Interviewer: The target is L14, a protein of the large (50S) subunit of the chloroplast ribosome in vascular plants. What is the site like?

Designer: It is a patch of strands and adjoining loops, mixing hydrophobic side chains with polar and positively charged ones. Every structure and binding effect we discuss is computed, and none is measured.

Interviewer: The target's sequence is: MAAFLSQQIRTFIQMRTNLKVVDNSGAKRVMCIQSLRGKKGARLGDMIIGSVKEAQPRGKVKKGDVVYGVVVRAAMKKGRSDGSEVQFDDNAVVLVNKKGELIGTRVFGPVPHELRKKKHLKILALAEHIV

The starting design, a 94-residue minibinder, is: GYQFLILVKEGDEYKPFVHVKADKSKEEILEEIREQLEEIDEEYKGVGVTVNVRFMEKGEAPPIKEVEITAEEPLSELIDETLEKAEEILEELQ

How do they meet?

Designer: On the binder's second strand, Y14 rests against target Q34 and L36, F17 against target I49, V66 and Y68, and H19 against target V66. Its first and third strands also make contact, as does the loop carrying binder A61. Each mutant is compared with the parent, meaning the best design so far.

Interviewer: What would you expect F17Y in the binder to do to binding?

Designer: It is predicted to weaken it. Besides its side-chain packing, F17 makes a backbone hydrogen bond to target Y68. The tyrosine mutant has no reliable pose, but its added hydroxyl may suit this hydrophobic patch poorly.

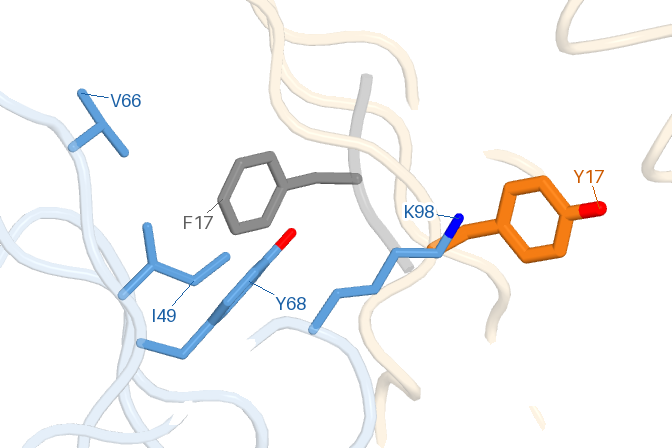
Binder mutation F17Y, with the old side chain in gray, the new one in orange, and target I49, V66, Y68 and K98 in blue. The close-ups each come from a single predicted structure, whose polar contacts are dashed; the text counts only contacts that most of the models share.

Interviewer: Does F17N+A61M hurt binding?

Designer: Yes, in the prediction it does. Asparagine replaces the aromatic ring with a small amide, while methionine lengthens a loop residue lying against target M15 and M31. The new contacts are uncertain, and either mutation could be responsible.

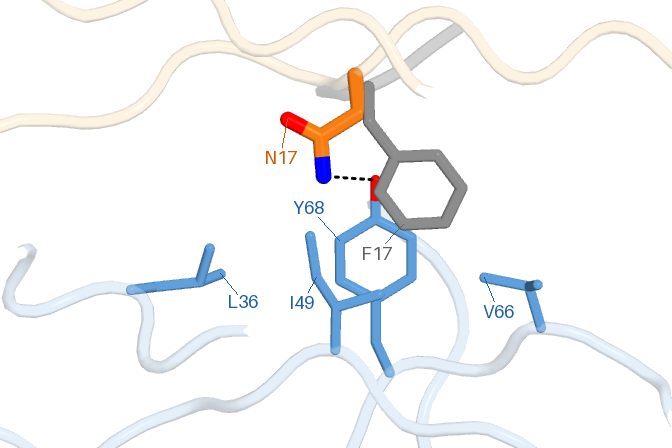
Binder F17N with target L36, I49, V66 and Y68.

Interviewer: What is your verdict on L5P?

Designer: Very unfavourable; computed binding falls sharply. L5, on the binder's first strand, only grazes target I33, I49 and V66, and the mutant cannot be placed with confidence. Proline lacks a backbone amide hydrogen and may disrupt the strand.

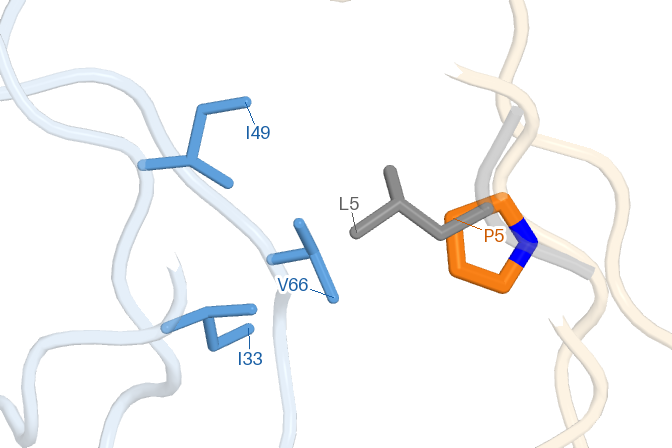
Binder L5P, laid onto the parent's pose, with target I33, I49 and V66.

Interviewer: Is binding lost with L5G?

Designer: Yes, predicted binding declines steeply, again without a dependable pose. So proline's peculiar backbone is probably not the whole story. Both mutations remove the leucine side chain, which may support the binder's own sheet.

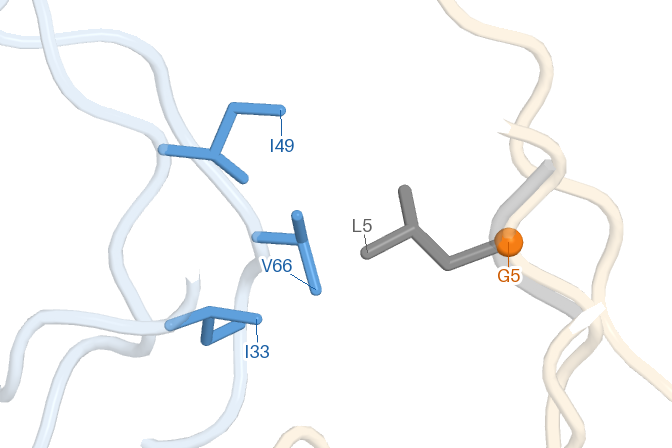
Binder L5G, superimposed on the parent's pose, with target I33, I49 and V66.

Interviewer: If P16E is made, does binding suffer?

Designer: No, modelled binding improves greatly, and this mutant becomes the parent. P16, on the binder's second strand, hardly reaches target Y68 and K98. Glutamate lies against K98 and forms a salt bridge with it. Binder F17 also gains contact with target V67, while binder L7 leaves target Q34. Both the charge pairing and the removal of proline from a strand could contribute.

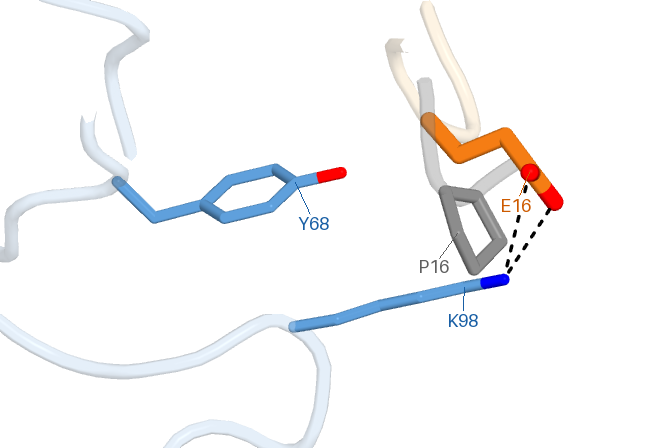
Binder P16E with target Y68 and K98.

Interviewer: How does E16P+H19V fare against that new parent?

Designer: It is predicted to fare worse. Restoring proline removes the salt bridge to target K98, while valine touches target V66 as histidine does. Binder F17 loses its contact with target V67 and its backbone hydrogen bond to Y68. New contacts from binder G59 and A61, to target S51 and I33 respectively, apparently don't compensate. I suspect the reversion, though H19V may share the blame.

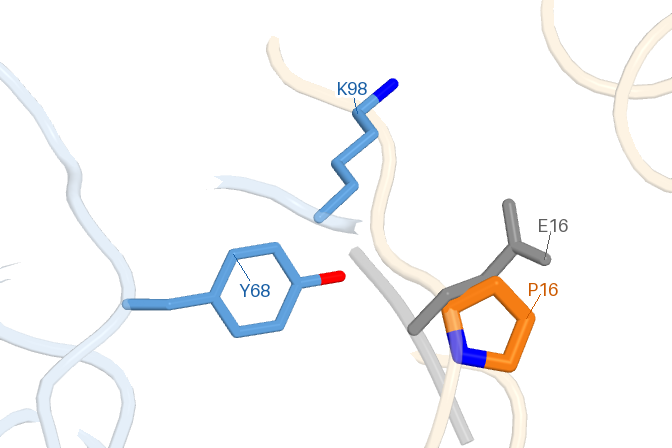
Binder E16P with target Y68 and K98.

Interviewer: What do you expect from F17Y now that the binder carries E16?

Designer: Weaker binding is again the prediction. The tyrosine still sits against target I49, V66 and Y68, but the V67 contact and the backbone hydrogen bond to Y68 are gone. Accommodating the hydroxyl may shift the residue out of place.

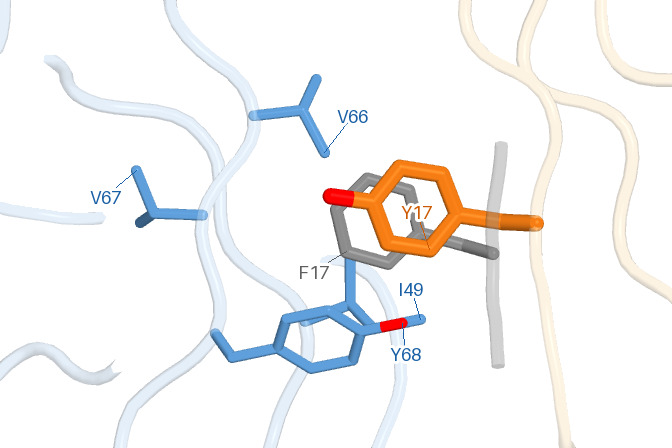
Binder F17Y with target I49, V66, V67 and Y68.

Interviewer: Does A61Q hurt binding?

Designer: Yes, it is predicted to hurt badly. In this parent, binder A61 nestles against target M15, R16 and M31. Glutamine gives no trustworthy pose; my inference is that a longer, polar side chain doesn't fit where the methyl group sits.

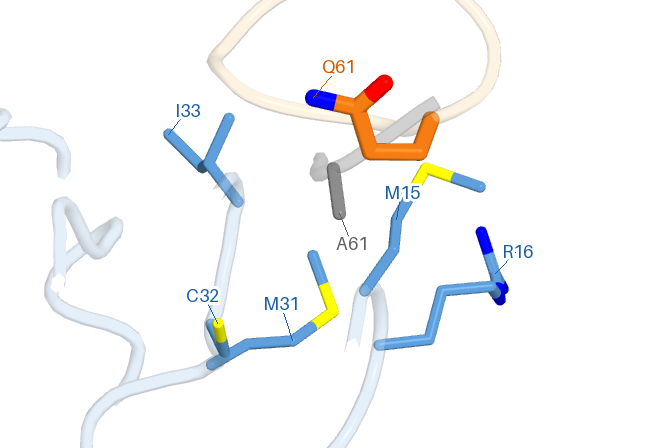
Binder A61Q with target M15, R16, M31, C32 and I33.

Interviewer: How would you judge E13R?

Designer: Strongly unfavourable; modelled binding drops a long way. Binder E13 only brushes target L36, and the mutant's placement is uncertain, so contacts don't explain this. Possibly a switch from negative to positive is unwelcome near the target loop bearing R37 and K39.

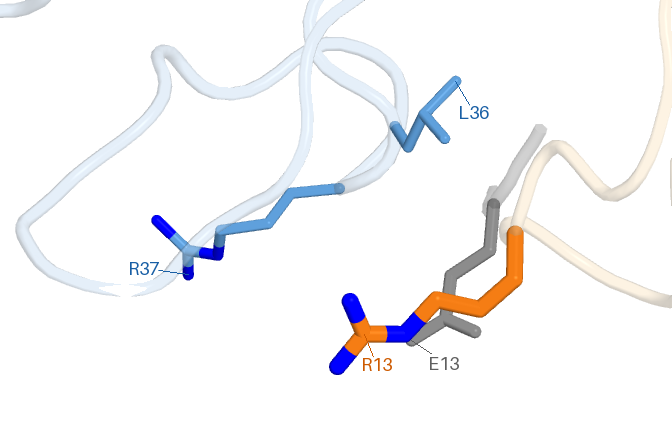
Binder E13R with target L36 and R37.

Interviewer: Is binding lost with A61L+P62Q?

Designer: Yes, the computed loss is large. In the parent, both loop residues lean on target R16, with A61 also meeting target M15 and M31. The mutant has no convincing pose. Crowding by leucine would agree with the other enlargements of A61, but losing proline could also loosen the loop.

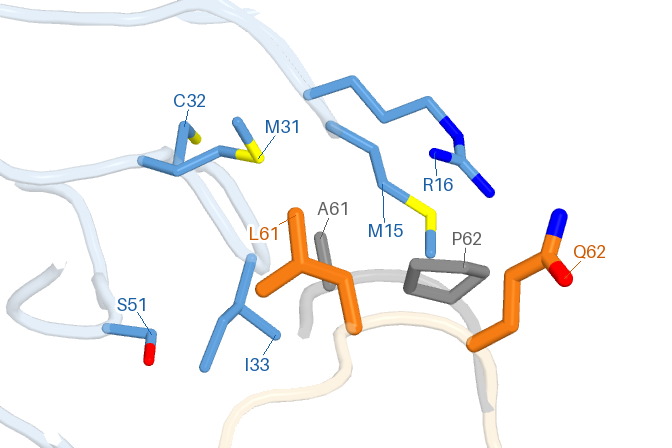
Binder A61L+P62Q with target M15, R16, M31, C32, I33 and S51.

Interviewer: Would binding suffer with L5W?

Designer: Yes, it is expected to suffer severely. Binder L5 touches target I33 in this parent, and with tryptophan the complex is poorly defined. Since proline, glycine and a bulky aromatic all do badly, the position seems to need roughly leucine's size and shape.

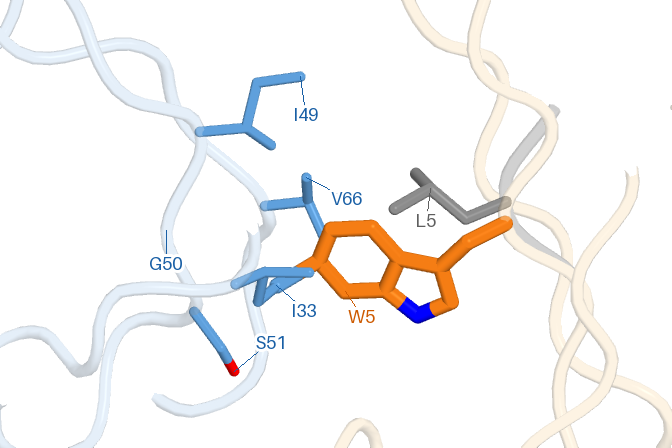
Binder L5W with target I33, I49, G50, S51 and V66.

Interviewer: How does D12E+R54M compare with the parent?

Designer: It fares far worse in the prediction. Binder D12 lies at the fringe of target R37, G38 and K39, while R54, on the binder's third strand, hydrogen-bonds to target Q34. Methionine's side chain cannot donate such a bond. That is a plausible cost, but with two mutations and an uncertain pose I can't assign it.

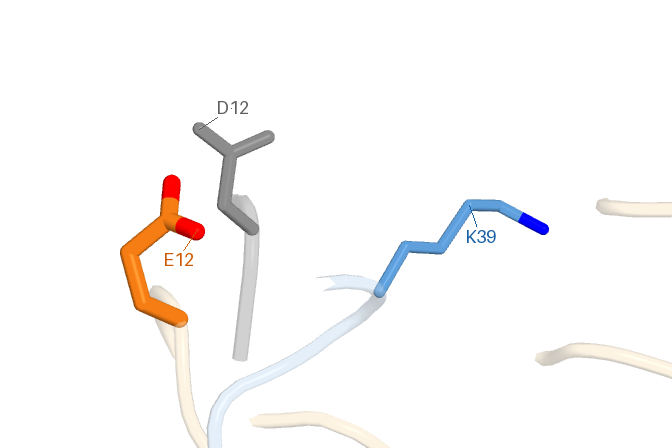
Binder D12E with target K39.

Interviewer: What should F17V do to the strength of binding?

Designer: Weaken it greatly, according to the prediction. The parent's F17 spans target I49, V66, V67 and Y68, whereas the mutant finds no clear placement. Valine is hydrophobic and suits strands, but is probably too short to cover that surface.

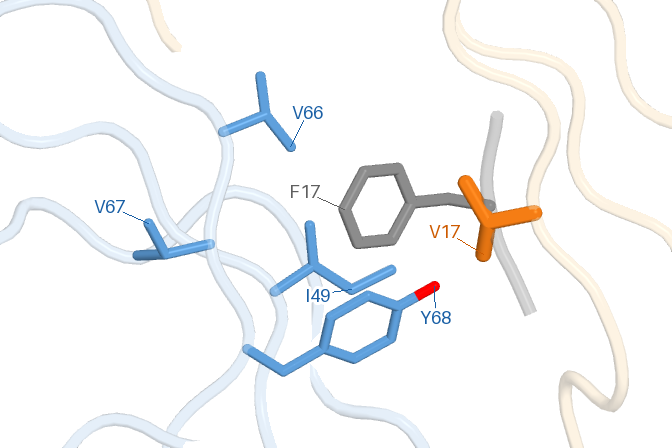
Binder F17V with target I49, V66, V67 and Y68.

Interviewer: Does L5R+D12H hurt?

Designer: Yes, computed binding is much weaker, and the new contacts can't be trusted. Arginine puts a charge where leucine meets target I33, and histidine removes a negative charge near target R37 and K39. The other L5 mutants make arginine a suspect, without clearing histidine.

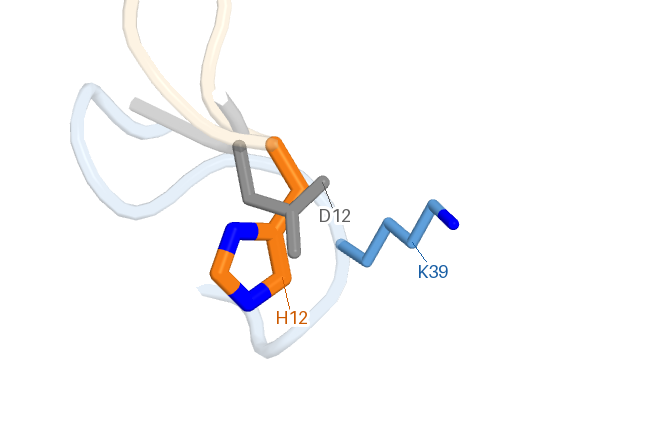
Binder D12H, with the mutant laid onto the parent's pose, beside target K39.

Interviewer: What verdict does E13D+Y14E get?

Designer: Very unfavourable; predicted binding goes far down. Binder Y14 lies against target Q34, L36 and G38, and its backbone hydrogen-bonds to that of L36. Glutamate trades its ring for a charge, while aspartate shortens binder E13, which scarcely meets L36. No reliable pose emerges, and either change might unsettle this end of the strand.

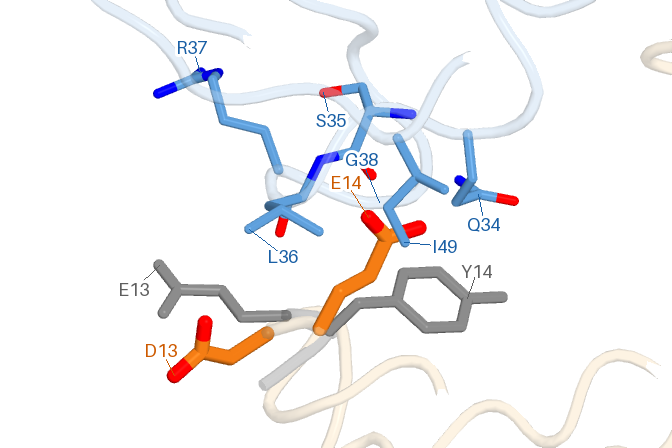
Binder E13D+Y14E, overlaid on the parent's pose, with target Q34, S35, L36, R37, G38 and I49.

Interviewer: Is any binding lost with P62D?

Designer: Yes, modelled binding declines. Proline rests against target R16, and aspartate makes a salt bridge with it instead. Meanwhile, binder E16 loses its packing against target K98, and binder M56 against target I33. The new charge pair seems not to repay those losses, perhaps because proline's rigidity helps position the loop.

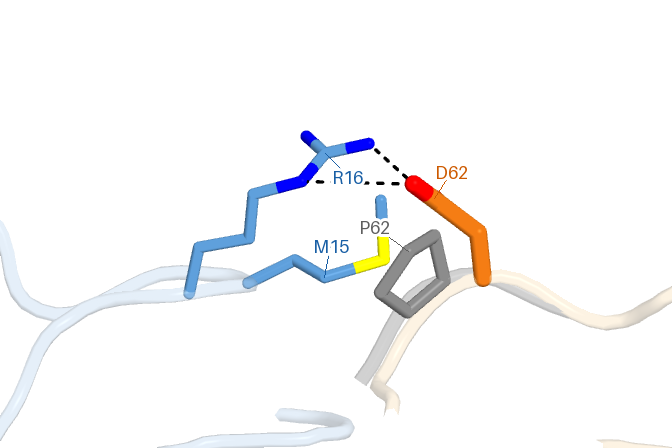
Binder P62D with target M15 and R16.

Interviewer: If Y14I+H19N is made, does binding suffer?

Designer: No, it is predicted to improve, and both mutations join E16 in the parent. Isoleucine, a hydrophobic residue well suited to strands, gives up target G38 but keeps Q34, L36 and the backbone bond to L36. Asparagine keeps the contact with target V66.

Elsewhere, binder E60 gains a backbone hydrogen bond to target S51 and binder A61 reaches target I33, although binder F17 loses target V67 and its backbone bond to Y68. Neither mutation can be credited alone.

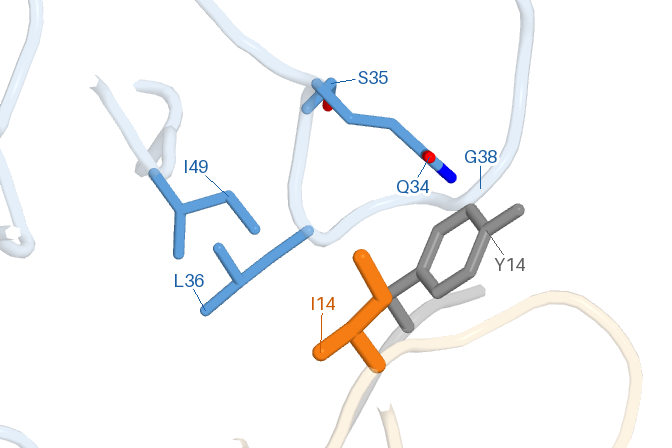
Binder Y14I with target Q34, S35, L36, G38 and I49.

Interviewer: How does F17D+K21E fare against this parent?

Designer: Far worse, as computed, with no dependable pose. Aspartate puts a charge where phenylalanine covers target I49, V66 and Y68. Binder K21 just skims target D65, which might repel a glutamate there. Losing the ring fits the other F17 results, but the two effects aren't separated.

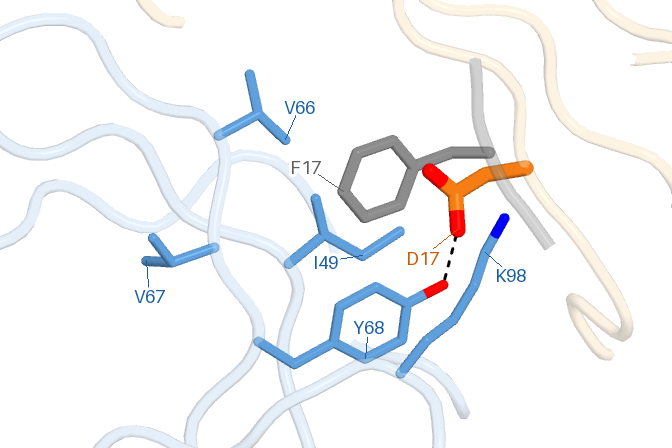
Binder F17D with target I49, V66, V67, Y68 and K98.

Interviewer: What would you expect D41E to do, if anything?

Designer: It is predicted to strengthen binding, and it is carried forward. The position is on the binder's first helix, and neither aspartate nor glutamate makes steady contact with the target. Binder F17 does regain target V67 and the backbone hydrogen bond to Y68. The effect looks indirect, and the contacts don't show how it arises.

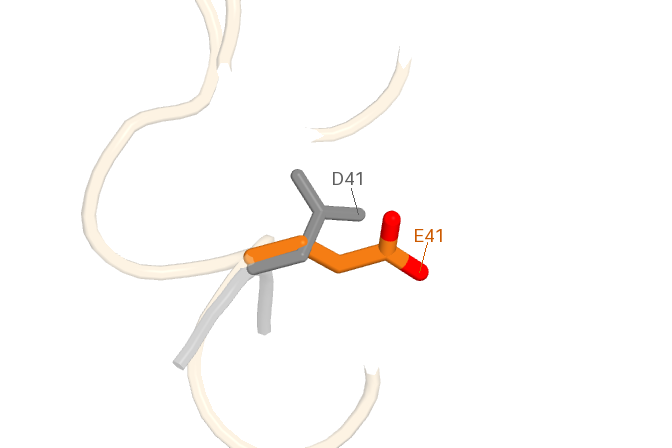
Binder D41E, with no target residue close enough to be drawn.

Interviewer: Which design is best overall?

Designer: The one carrying Y14I+P16E+H19N+D41E. It is predicted to bind far better than the starting design, and its interface is modelled with confidence.

Its sequence is: GYQFLILVKEGDEIKEFVNVKADKSKEEILEEIREQLEEIEEEYKGVGVTVNVRFMEKGEAPPIKEVEITAEEPLSELIDETLEKAEEILEELQ

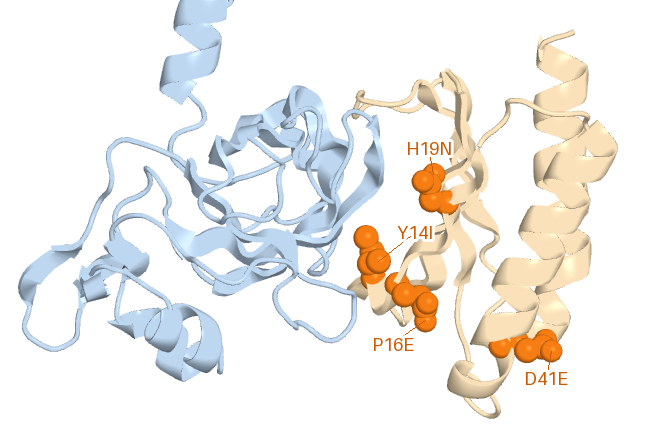
The whole final complex, with the target in pale blue, the binder in pale orange, and the side chains of Y14I+P16E+H19N+D41E as orange spheres.

Interviewer: So what does this target want from a binder?

Designer: The predictions favour an interface built around the binder's second strand. They prefer phenylalanine at 17 over target I49, V66, V67 and Y68, and glutamate at 16 to pair with target K98, which binder E43 also engages. At binder position 14 they favour a side chain with hydrophobic surface against target Q34 and L36, with the backbone bonded to L36. Isoleucine does well there, together with asparagine at 19.

Around that strand, the favoured binder keeps L5 and M56 against target I33, and R54 hydrogen-bonded to target Q34. Its loop bonds to target S51 and K53 and sets a small A61 and a rigid P62 against target R16. Glutamate at binder position 41 appears to help from outside the interface.

The predictions disfavour polar or smaller replacements for binder F17, proline at 16, very different sizes or shapes at 5, larger side chains at 61, arginine at 13, and a salt bridge at 62 that comes at the expense of packing.